An RNA 2',3'-cyclic phosphodiesterase from Frankia presents a chemically mixed site, where charged side chains lie among nonpolar patches and glycine-containing loops. A binder has to cover this surface while compensating the polar groups it takes away from water. Here the binder is a 118-residue nanobody. All structures and binding effects below are predicted by computation, and none is measured in a laboratory.

Target sequence: MATRLFVAAVPPPEVAEALLAAVRRTRAAAADLRWTTPDQWHVTFAFLGPVPDDRRAELGVRLARVARRHGPFAVETVGGGRFGDRVLWTAVRQPPPVTADASVDGIAAAAAAAAGDVAGSRASPRLTALAVGVRRAAERAGAARRNTRPLRAHLTLARVPNGRGRALEPLVELLRADVPPLPWSVERLILMSSSGGGESGSSPTYRAETVWDLVGGQPSVEGSAGR

Starting nanobody: QVQLVESGGGMVQPGGSLRLSCAASGFTFSDAYMSWVRRAPGKGPEWVSTILNDGDTTNYADSVKGRFTISRDNAKNTLYLQMNSLKPEDTALYYCAADLELIEDYHWGQGTQVTVSS

Predicted structure:
């Protein structure tokens, strides 16, 4: 038996509520797309596909080690983008540094040169490090192949139905106007299962199988013996 | 526009062999994780085998290990399942399934019927 698995973080409910309100106009303009629901929103660090049951225990041990090596960190959900003519998303990135004097001009110029690419994807070192750790853990557990693609951290908002043509750029512009930086914290690593889907446009059901707190650098105040 | 078309099913006696094919189009085949899934009469879907996009990493259900071989030809956008030593328990509708990692989407074909009877 094998289970389709992925490793992710999820936004907290208040961010999901704010995002749902922020995408209202875009959803109304494109009711013909397959919109995800707030309970499906996640940032994928590793997509594993079908994982045999006999590899679940080793995968879990290795992901637990990853979670112990990373602490929580701030991110923001912001704006919008697309993958080809198939997917609308909103970006997830680490906020830019507040104290950098000239870095805003450099970041803005790089984003403009990318022409519709995800702003700030290379400026997210904690997201990237976590994804690299997760991907390596999955590879070593025999649950995934080596993945060298850069992380493009995002929340998928909608998919274009199979066989349909749709110009997504006007919708990306609505998302860029309507989705402000929505701050949150990546605090947990989640092993998610996906069941259903694939048949005639049916939607998958996601379930959290295991959750690990990111406890790297955790203060030991409560755990100190003899205090 | 994702299309997955299975072929090569049929009726065969126990101990026989069949080779299934799946022609894929409408996506970058070499980026997809490909699987075979089967549905026996009156049962839910059962995962059979997966081949990752490197073409080398394969996994099998215990019920088919040593009898079935999954392979892919990325130049022809085609997935294969060689089925040997077939048993009546292998009777099912066999689906080609694609996991499209970049867009996080999952598609099945229509299936091809395999019937193993004495």
């Amino acid at each position: 038996m094998a289970t389709r698995l992925f490793v992710a973080a999820v936004p907290p409910p208040e961010v999901a509520e704010a995002l749902l309100a922020a995408v209202r106009r875009t959803r109304a303009a494109a009711a013909d797309l397959r919109w995800t629901t707030p309970d499906q929103w996640h940032v994928t660090f590793a997509f594993l596909g079908p994982v045999p049951d006999d590899r679940r225990a080793e995968l879990g041990v290795r992901l637990a080690r990853v979670a112990r090596r990373h602490g929580p960190f701030a991110v923001e959900t912001v704006g919008g983008g697309r993958f080809g003519d198939r997917v609308l998303w909103t970006a997830v990135r680490q906020p830019p540094p507040v104290t950098a004097d000239a870095s805003v001009d450099g970041i803005a110029a790089a984003a403009a040169a990318a022409a519709g690419d995800v702003a700030g994807s290379r400026a997210s070192p904690r997201l990237t490090a976590l994804a690299v750790g997760v991907r390596r853990a999955a590879e070593r557990a025999g649950a995934a192949r080596r993945n060298t693609r850069p992380l493009r951290a995002h929340l998928t908002l909608a998919r274009v139905p199979n066989g349909r043509g749709r110009a997504l750029e006007p919708l990306v512009e609505l998302l860029r106007a309507d989705v402000p930086p929505l701050p949150w914290s990546v605090e947990r690593l989640i092993l998610m299962s996906s069941s259903g889907g694939g048949e005639s446009g049916s939607s998958p059901t996601y379930r959290a199988e295991t959750v690990w707190d990111l406890v790297g650098g955790q203060p030991s105040v409560e755990g100190s013996a003899g205090r | 526009q994702v299309q997955l078309v299975e072929s090569g099913g049929g009726m065969v006696q126990p101990g026989g062999s069949l080779r299934l094919s799946c022609a894929a189009s409408g996506f970058t085949f070499s980026d997809a994780y490909m699987s075979w899934v089967r549905r026996a009469p009156g049962k839910g879907p059962e995962w059979v085998s997966t081949i990752l996009n490197d073409g080398d990493t394969t996994n099998y259900a215990d019920s088919v290990k040593g009898r079935f071989t999954i392979s892919r030809d990325n130049a022809k956008n085609t997935l294969y399942l060689q089925m040997n030593s077939l048993k009546p328990e292998d009777t099912a509708l066999y689906y080609c399934a694609a996991d499209l990692e970049l867009i996080e989407d999952y598609h099945w074909g229509q299936g091809t019927q395999v019937t193993v009877s004495s």

Numbering runs sequentially along each chain, not by an antibody scheme. Each step mutates the current lead, initially the starting nanobody, and is compared with it.

Step 1, D105F in CDR3, is predicted to impair binding severely. The binder's Asp105 forms salt bridges with target Arg34 and Arg86, whereas the phenylalanine variant has no reliable bound structure. A bulky, uncharged ring probably cannot stand in for a carboxylate beside these arginines. Asp105 stays.

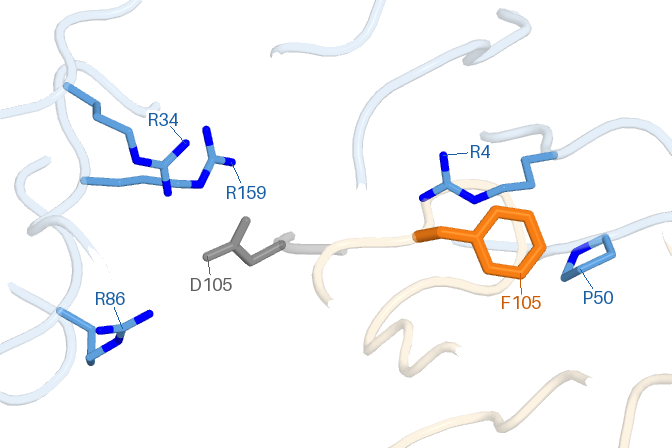
D105F is laid onto the earlier design's pose, with the old side chain gray, the new one orange, and target Arg4, Arg34, Pro50, Arg86 and Arg159 blue. Dashes in these pictures mark polar contacts in a single prediction; the description keeps to bonds found in a majority of the models.

Step 2 makes L52F in CDR2 and is predicted to improve binding. The binder's Leu52 rests against Ala144 and Arg145 in a target loop, and phenylalanine keeps both contacts while also reaching Ala143. Its broader, flatter surface likely covers the loop more fully. This variant becomes the current lead.

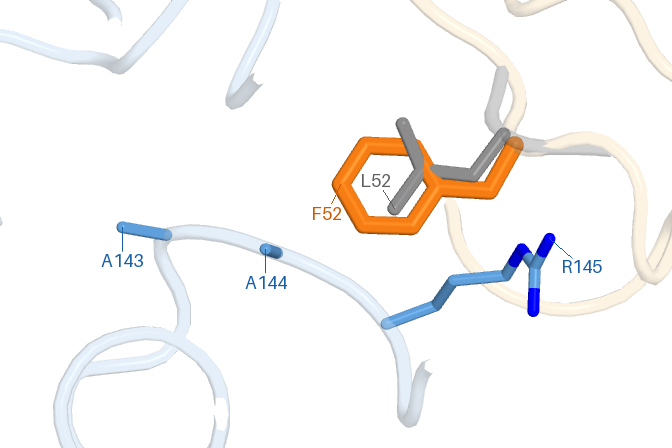
L52F is shown beside target Ala143, Ala144 and Arg145.

With N59S in CDR2, step 3 is expected to give a much weaker binder. Asparagine and serine both lie against target Pro52, so the contacts do not explain the drop. The binder's Asn59 does hydrogen-bond to target Arg55 in the starting model, and serine may be too short for that, but the bond is not seen in the current lead either. Asn59 is retained.

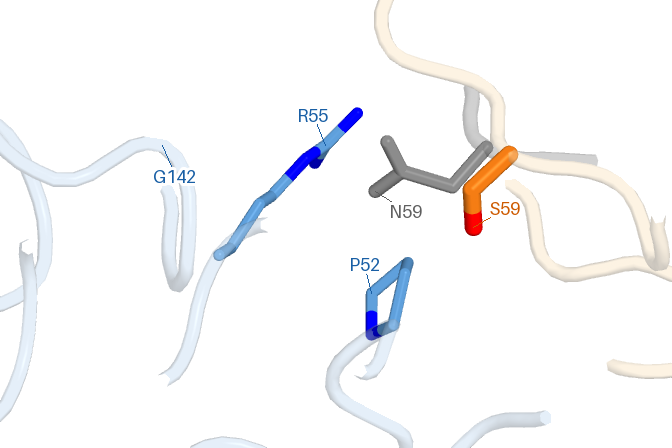
N59S is shown with target Pro52, Arg55 and Gly142.

In step 4, the CDR1 mutation Y33N is predicted to diminish binding. The binder's Tyr33 covers Leu48 and Gly49 on a target strand, while asparagine finds no lasting contact. Elsewhere, binder Glu101 loses its hydrogen bond to target Asn147 and its salt bridge to Arg149. New contacts, including a salt bridge from binder Glu104 to target Arg159, apparently fail to compensate, and the lead is unchanged.

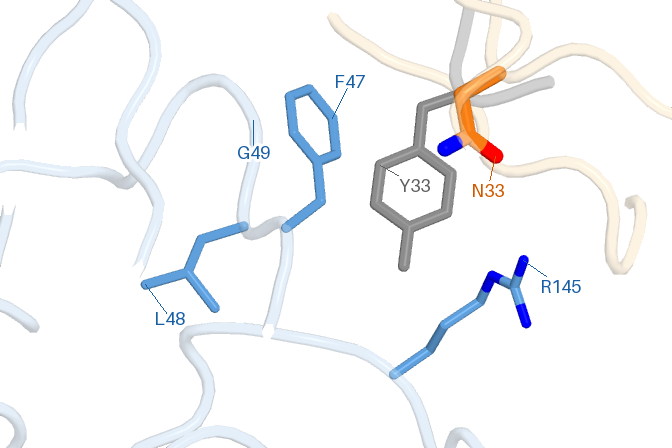
Y33N is shown with target Phe47, Leu48, Gly49 and Arg145.

Step 5 introduces N53D in CDR2, which is predicted to boost binding greatly. In the current lead, Asn53 has no persistent partner on the target, but aspartate forms salt bridges with target Arg145 and Arg149. The two side chains are almost the same size, which points to charge as the cause. Binder Tyr33 also gains a hydrogen bond to the backbone of target Phe47, and binder Leu102 meets target Phe83. The lead now carries L52F and N53D.

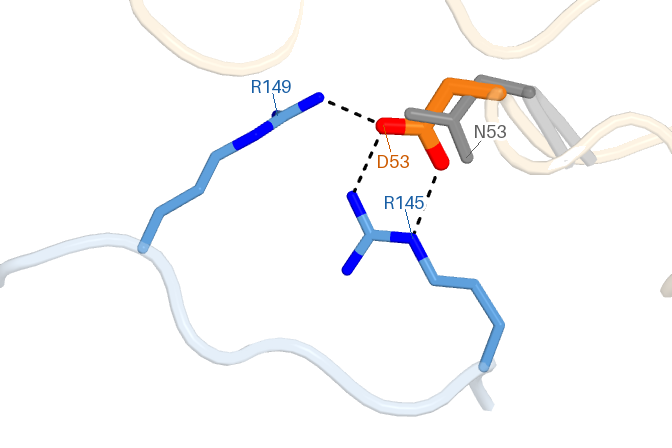
N53D is shown with target Arg145 and Arg149.

Step 6 combines Y33D and N59G, and the pair is predicted to impair binding severely. In the lead, Tyr33 supplements its hydrogen bond with packing against target Phe47, Leu48, Gly49 and Arg145, while binder Asn59 touches target Pro52 and hydrogen-bonds to Arg55. The double mutant cannot be placed on the target with confidence. Loss of the ring, the amide or both could be responsible, and neither mutation is kept.

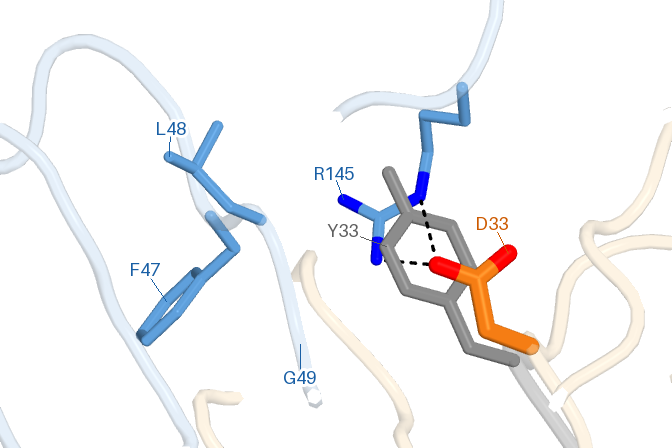
Y33D is shown near target Phe47, Leu48, Gly49 and Arg145.

The step 7 variant, Y33W with Y106F in CDR3, is expected to be a far weaker binder. Trp33 still covers target Phe47, Leu48 and Gly49, but lacks tyrosine's hydrogen bond and its contact with target Arg145. Binder Phe106 lies against target Arg4 and Gly198 as the tyrosine does, although binder Trp108 loses its backbone hydrogen bond to Gly198. This step alone cannot separate the two effects. The lead stands.

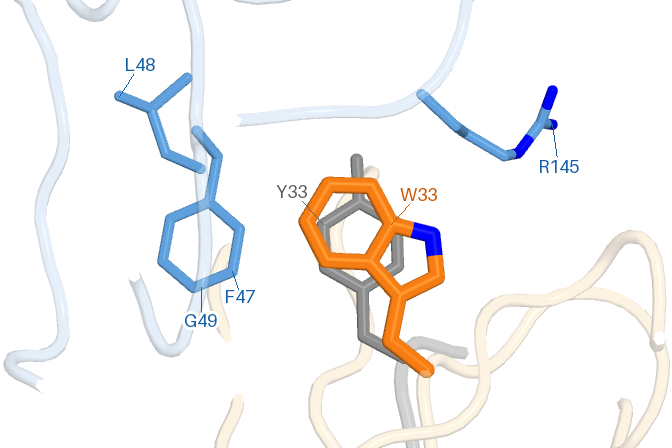
Y33W is shown against target Phe47, Leu48, Gly49 and Arg145.

Step 8 makes Y106F alone, and predicted binding is essentially unchanged. The ring keeps its contacts with target Arg4 and Gly198, and a backbone hydrogen bond to Gly198 appears at binder Phe106 as the one from Trp108 disappears. The hydroxyl seems dispensable. That points to Y33W as the main liability in step 7, perhaps because the larger indole fits poorly. The lead keeps Tyr106.

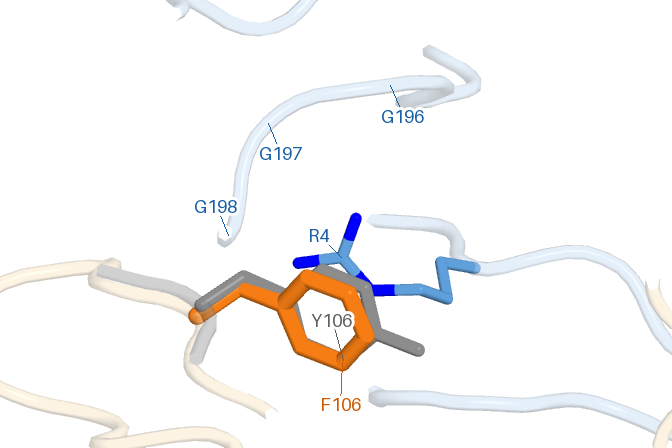
Y106F is shown with target Arg4, Gly196, Gly197 and Gly198.

In step 9, L102E in CDR3 is expected to leave binding about the same. The binder's Leu102 leans on target Phe83, whereas glutamate pairs with target Arg152, and binder Thr57 loses touch with target Arg145. Nonpolar packing and a salt bridge appear to be a roughly even trade here. Leu102 remains.

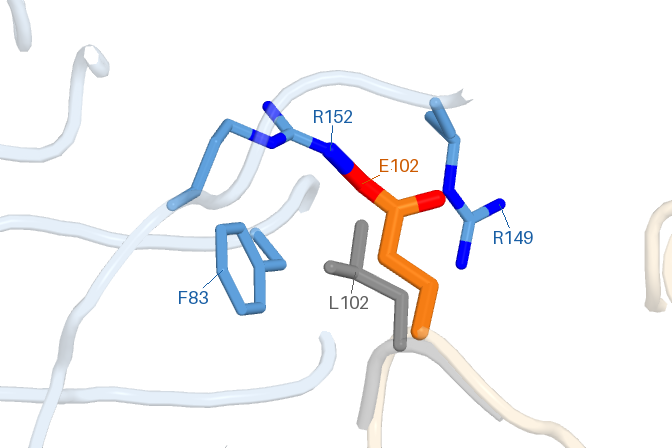
L102E is shown with target Phe83, Arg149 and Arg152.

Step 10, Y33A, is predicted to diminish binding. Alanine retains neither the ring's packing on the target strand and Arg145 nor its hydrogen bond to the Phe47 backbone. Other losses include binder Phe52's contact with target Ala144 and binder Asp105's salt bridge to target Arg34. Together with Y33N, this suggests that small side chains leave useful surface uncovered. The mutation is dropped.

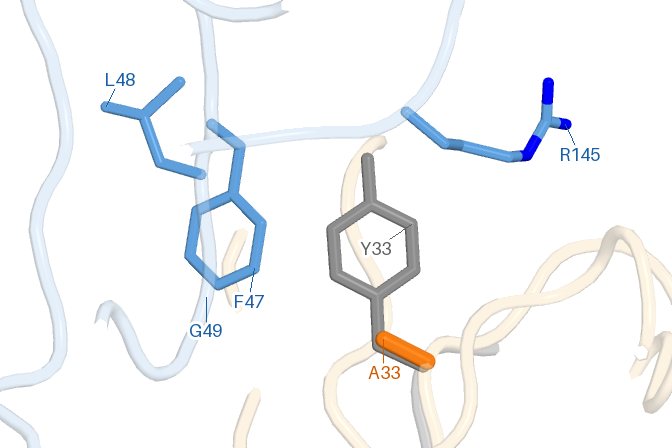
Y33A is shown beside target Phe47, Leu48, Gly49 and Arg145.

With F52N, step 11 is expected to yield a much weaker binder. The lead's Phe52 sits against target Ala144 and Arg145, and with asparagine no dependable binding mode emerges. A small polar amide probably cannot supply the packing that leucine offers and phenylalanine extends. The lead is unchanged.

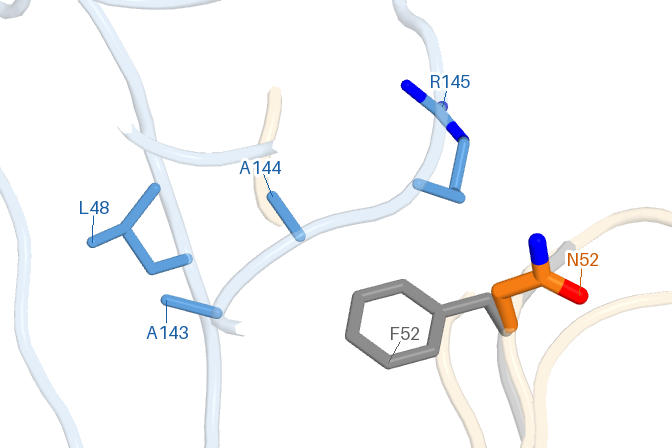
F52N is laid onto the earlier design's pose, with target Leu48, Ala143, Ala144 and Arg145.

Step 12 pairs T57W in CDR2 with L102P and is predicted to diminish binding sharply. In the lead, Thr57 touches target Arg145 and Leu102 touches target Phe83, but the variant's placement is too uncertain to assign contacts. Tryptophan might crowd the interface, or proline might distort the CDR3 backbone. Neither effect is isolated, and both mutations are set aside.

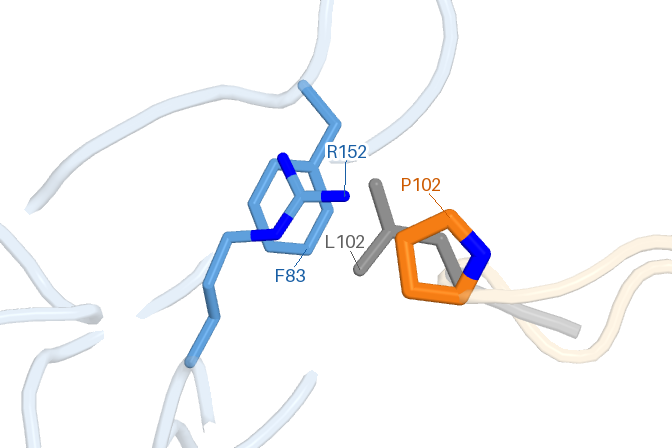
L102P is shown with target Phe83 and Arg152.

In step 13, D31P in CDR1 is predicted to impair binding. The binder's Asp31 forms a salt bridge with target Arg149, which proline only grazes. Nearby, binder Tyr33 loses its hydrogen bond to target Phe47 and its contact with Gly49. The cost may therefore reflect both the missing charge and a shift in the loop. Asp31 stays.

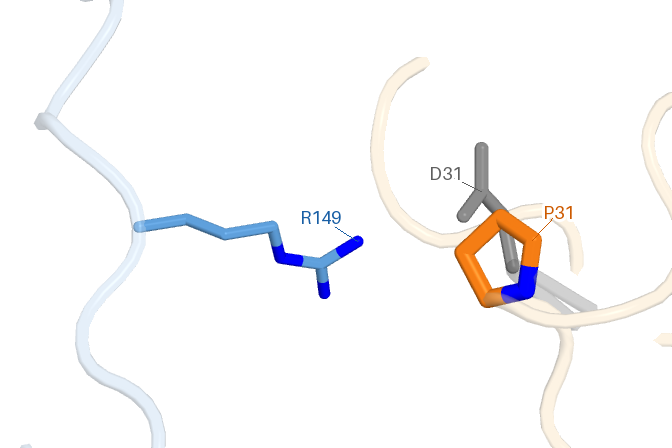
D31P is shown beside target Arg149.

Step 14 combines Y33F and F52Y, which together are predicted to improve binding. Binder Phe33 gives up the hydrogen bond to target Phe47 but preserves the packing on Phe47, Leu48, Gly49 and Arg145. Binder Tyr52 keeps the contacts with target Ala144 and Arg145, adds one with Leu48, and hydrogen-bonds to the backbones of Leu48 and Ala143. A hydroxyl may be more useful at position 52, where it can link the target's strand and loop, although neither mutation is tested alone. Both are carried forward.

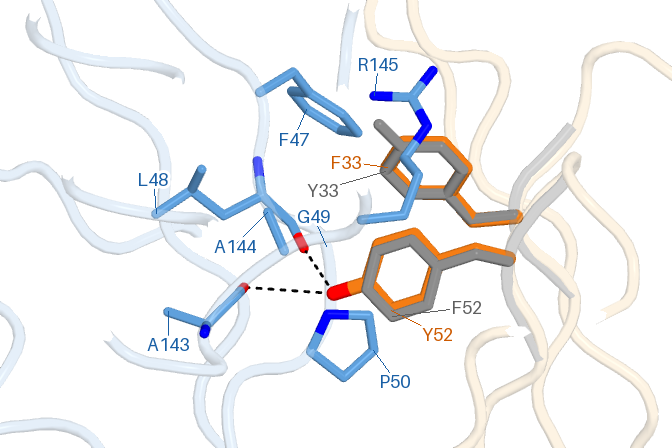
Y33F and F52Y are shown with target Phe47, Leu48, Gly49, Pro50, Ala143, Ala144 and Arg145.

The step 14 variant ranks highest in the series and differs from the start by Y33F, L52Y and N53D. It is expected to be a much stronger binder than the starting nanobody, and its interface is modelled with confidence.

Final nanobody: QVQLVESGGGMVQPGGSLRLSCAASGFTFSDAFMSWVRRAPGKGPEWVSTIYDDGDTTNYADSVKGRFTISRDNAKNTLYLQMNSLKPEDTALYYCAADLELIEDYHWGQGTQVTVSS

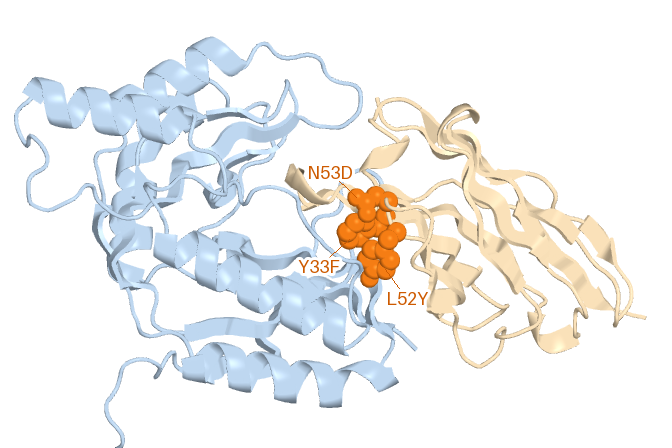
The whole final complex is shown with the target pale blue, the binder pale orange, and the side chains of Y33F, L52Y and N53D as orange spheres.

Against this target, the predictions favor carboxylates facing the arginines. Binder Asp31, Asp53 and Glu101 gather around target Arg145 and Arg149, while binder Asp99 and Asp105 pair with target Arg4 and Arg86, respectively. They also favor single aromatic rings at binder positions 33 and 52, covering the target's Phe47 to Gly49 strand and Ala143 to Arg145 loop. Phe33 with Tyr52 is the best combination tried, and asparagine is preferred at binder position 59, beside target Pro52 and Arg55.

The modelled interface also rests on positions that are never varied: binder Ile103 lies against target Phe83, Arg86 and Val87, and binder Glu104 hydrogen-bonds to target His42 and Thr44. There is some latitude at binder position 102, for leucine or glutamate, and at 106, for tyrosine or phenylalanine. In the binder, the predictions argue against small side chains and probably tryptophan at 33, a small polar residue at 52, serine at 59, and trading the acids at 31 and 105 for proline and phenylalanine, respectively.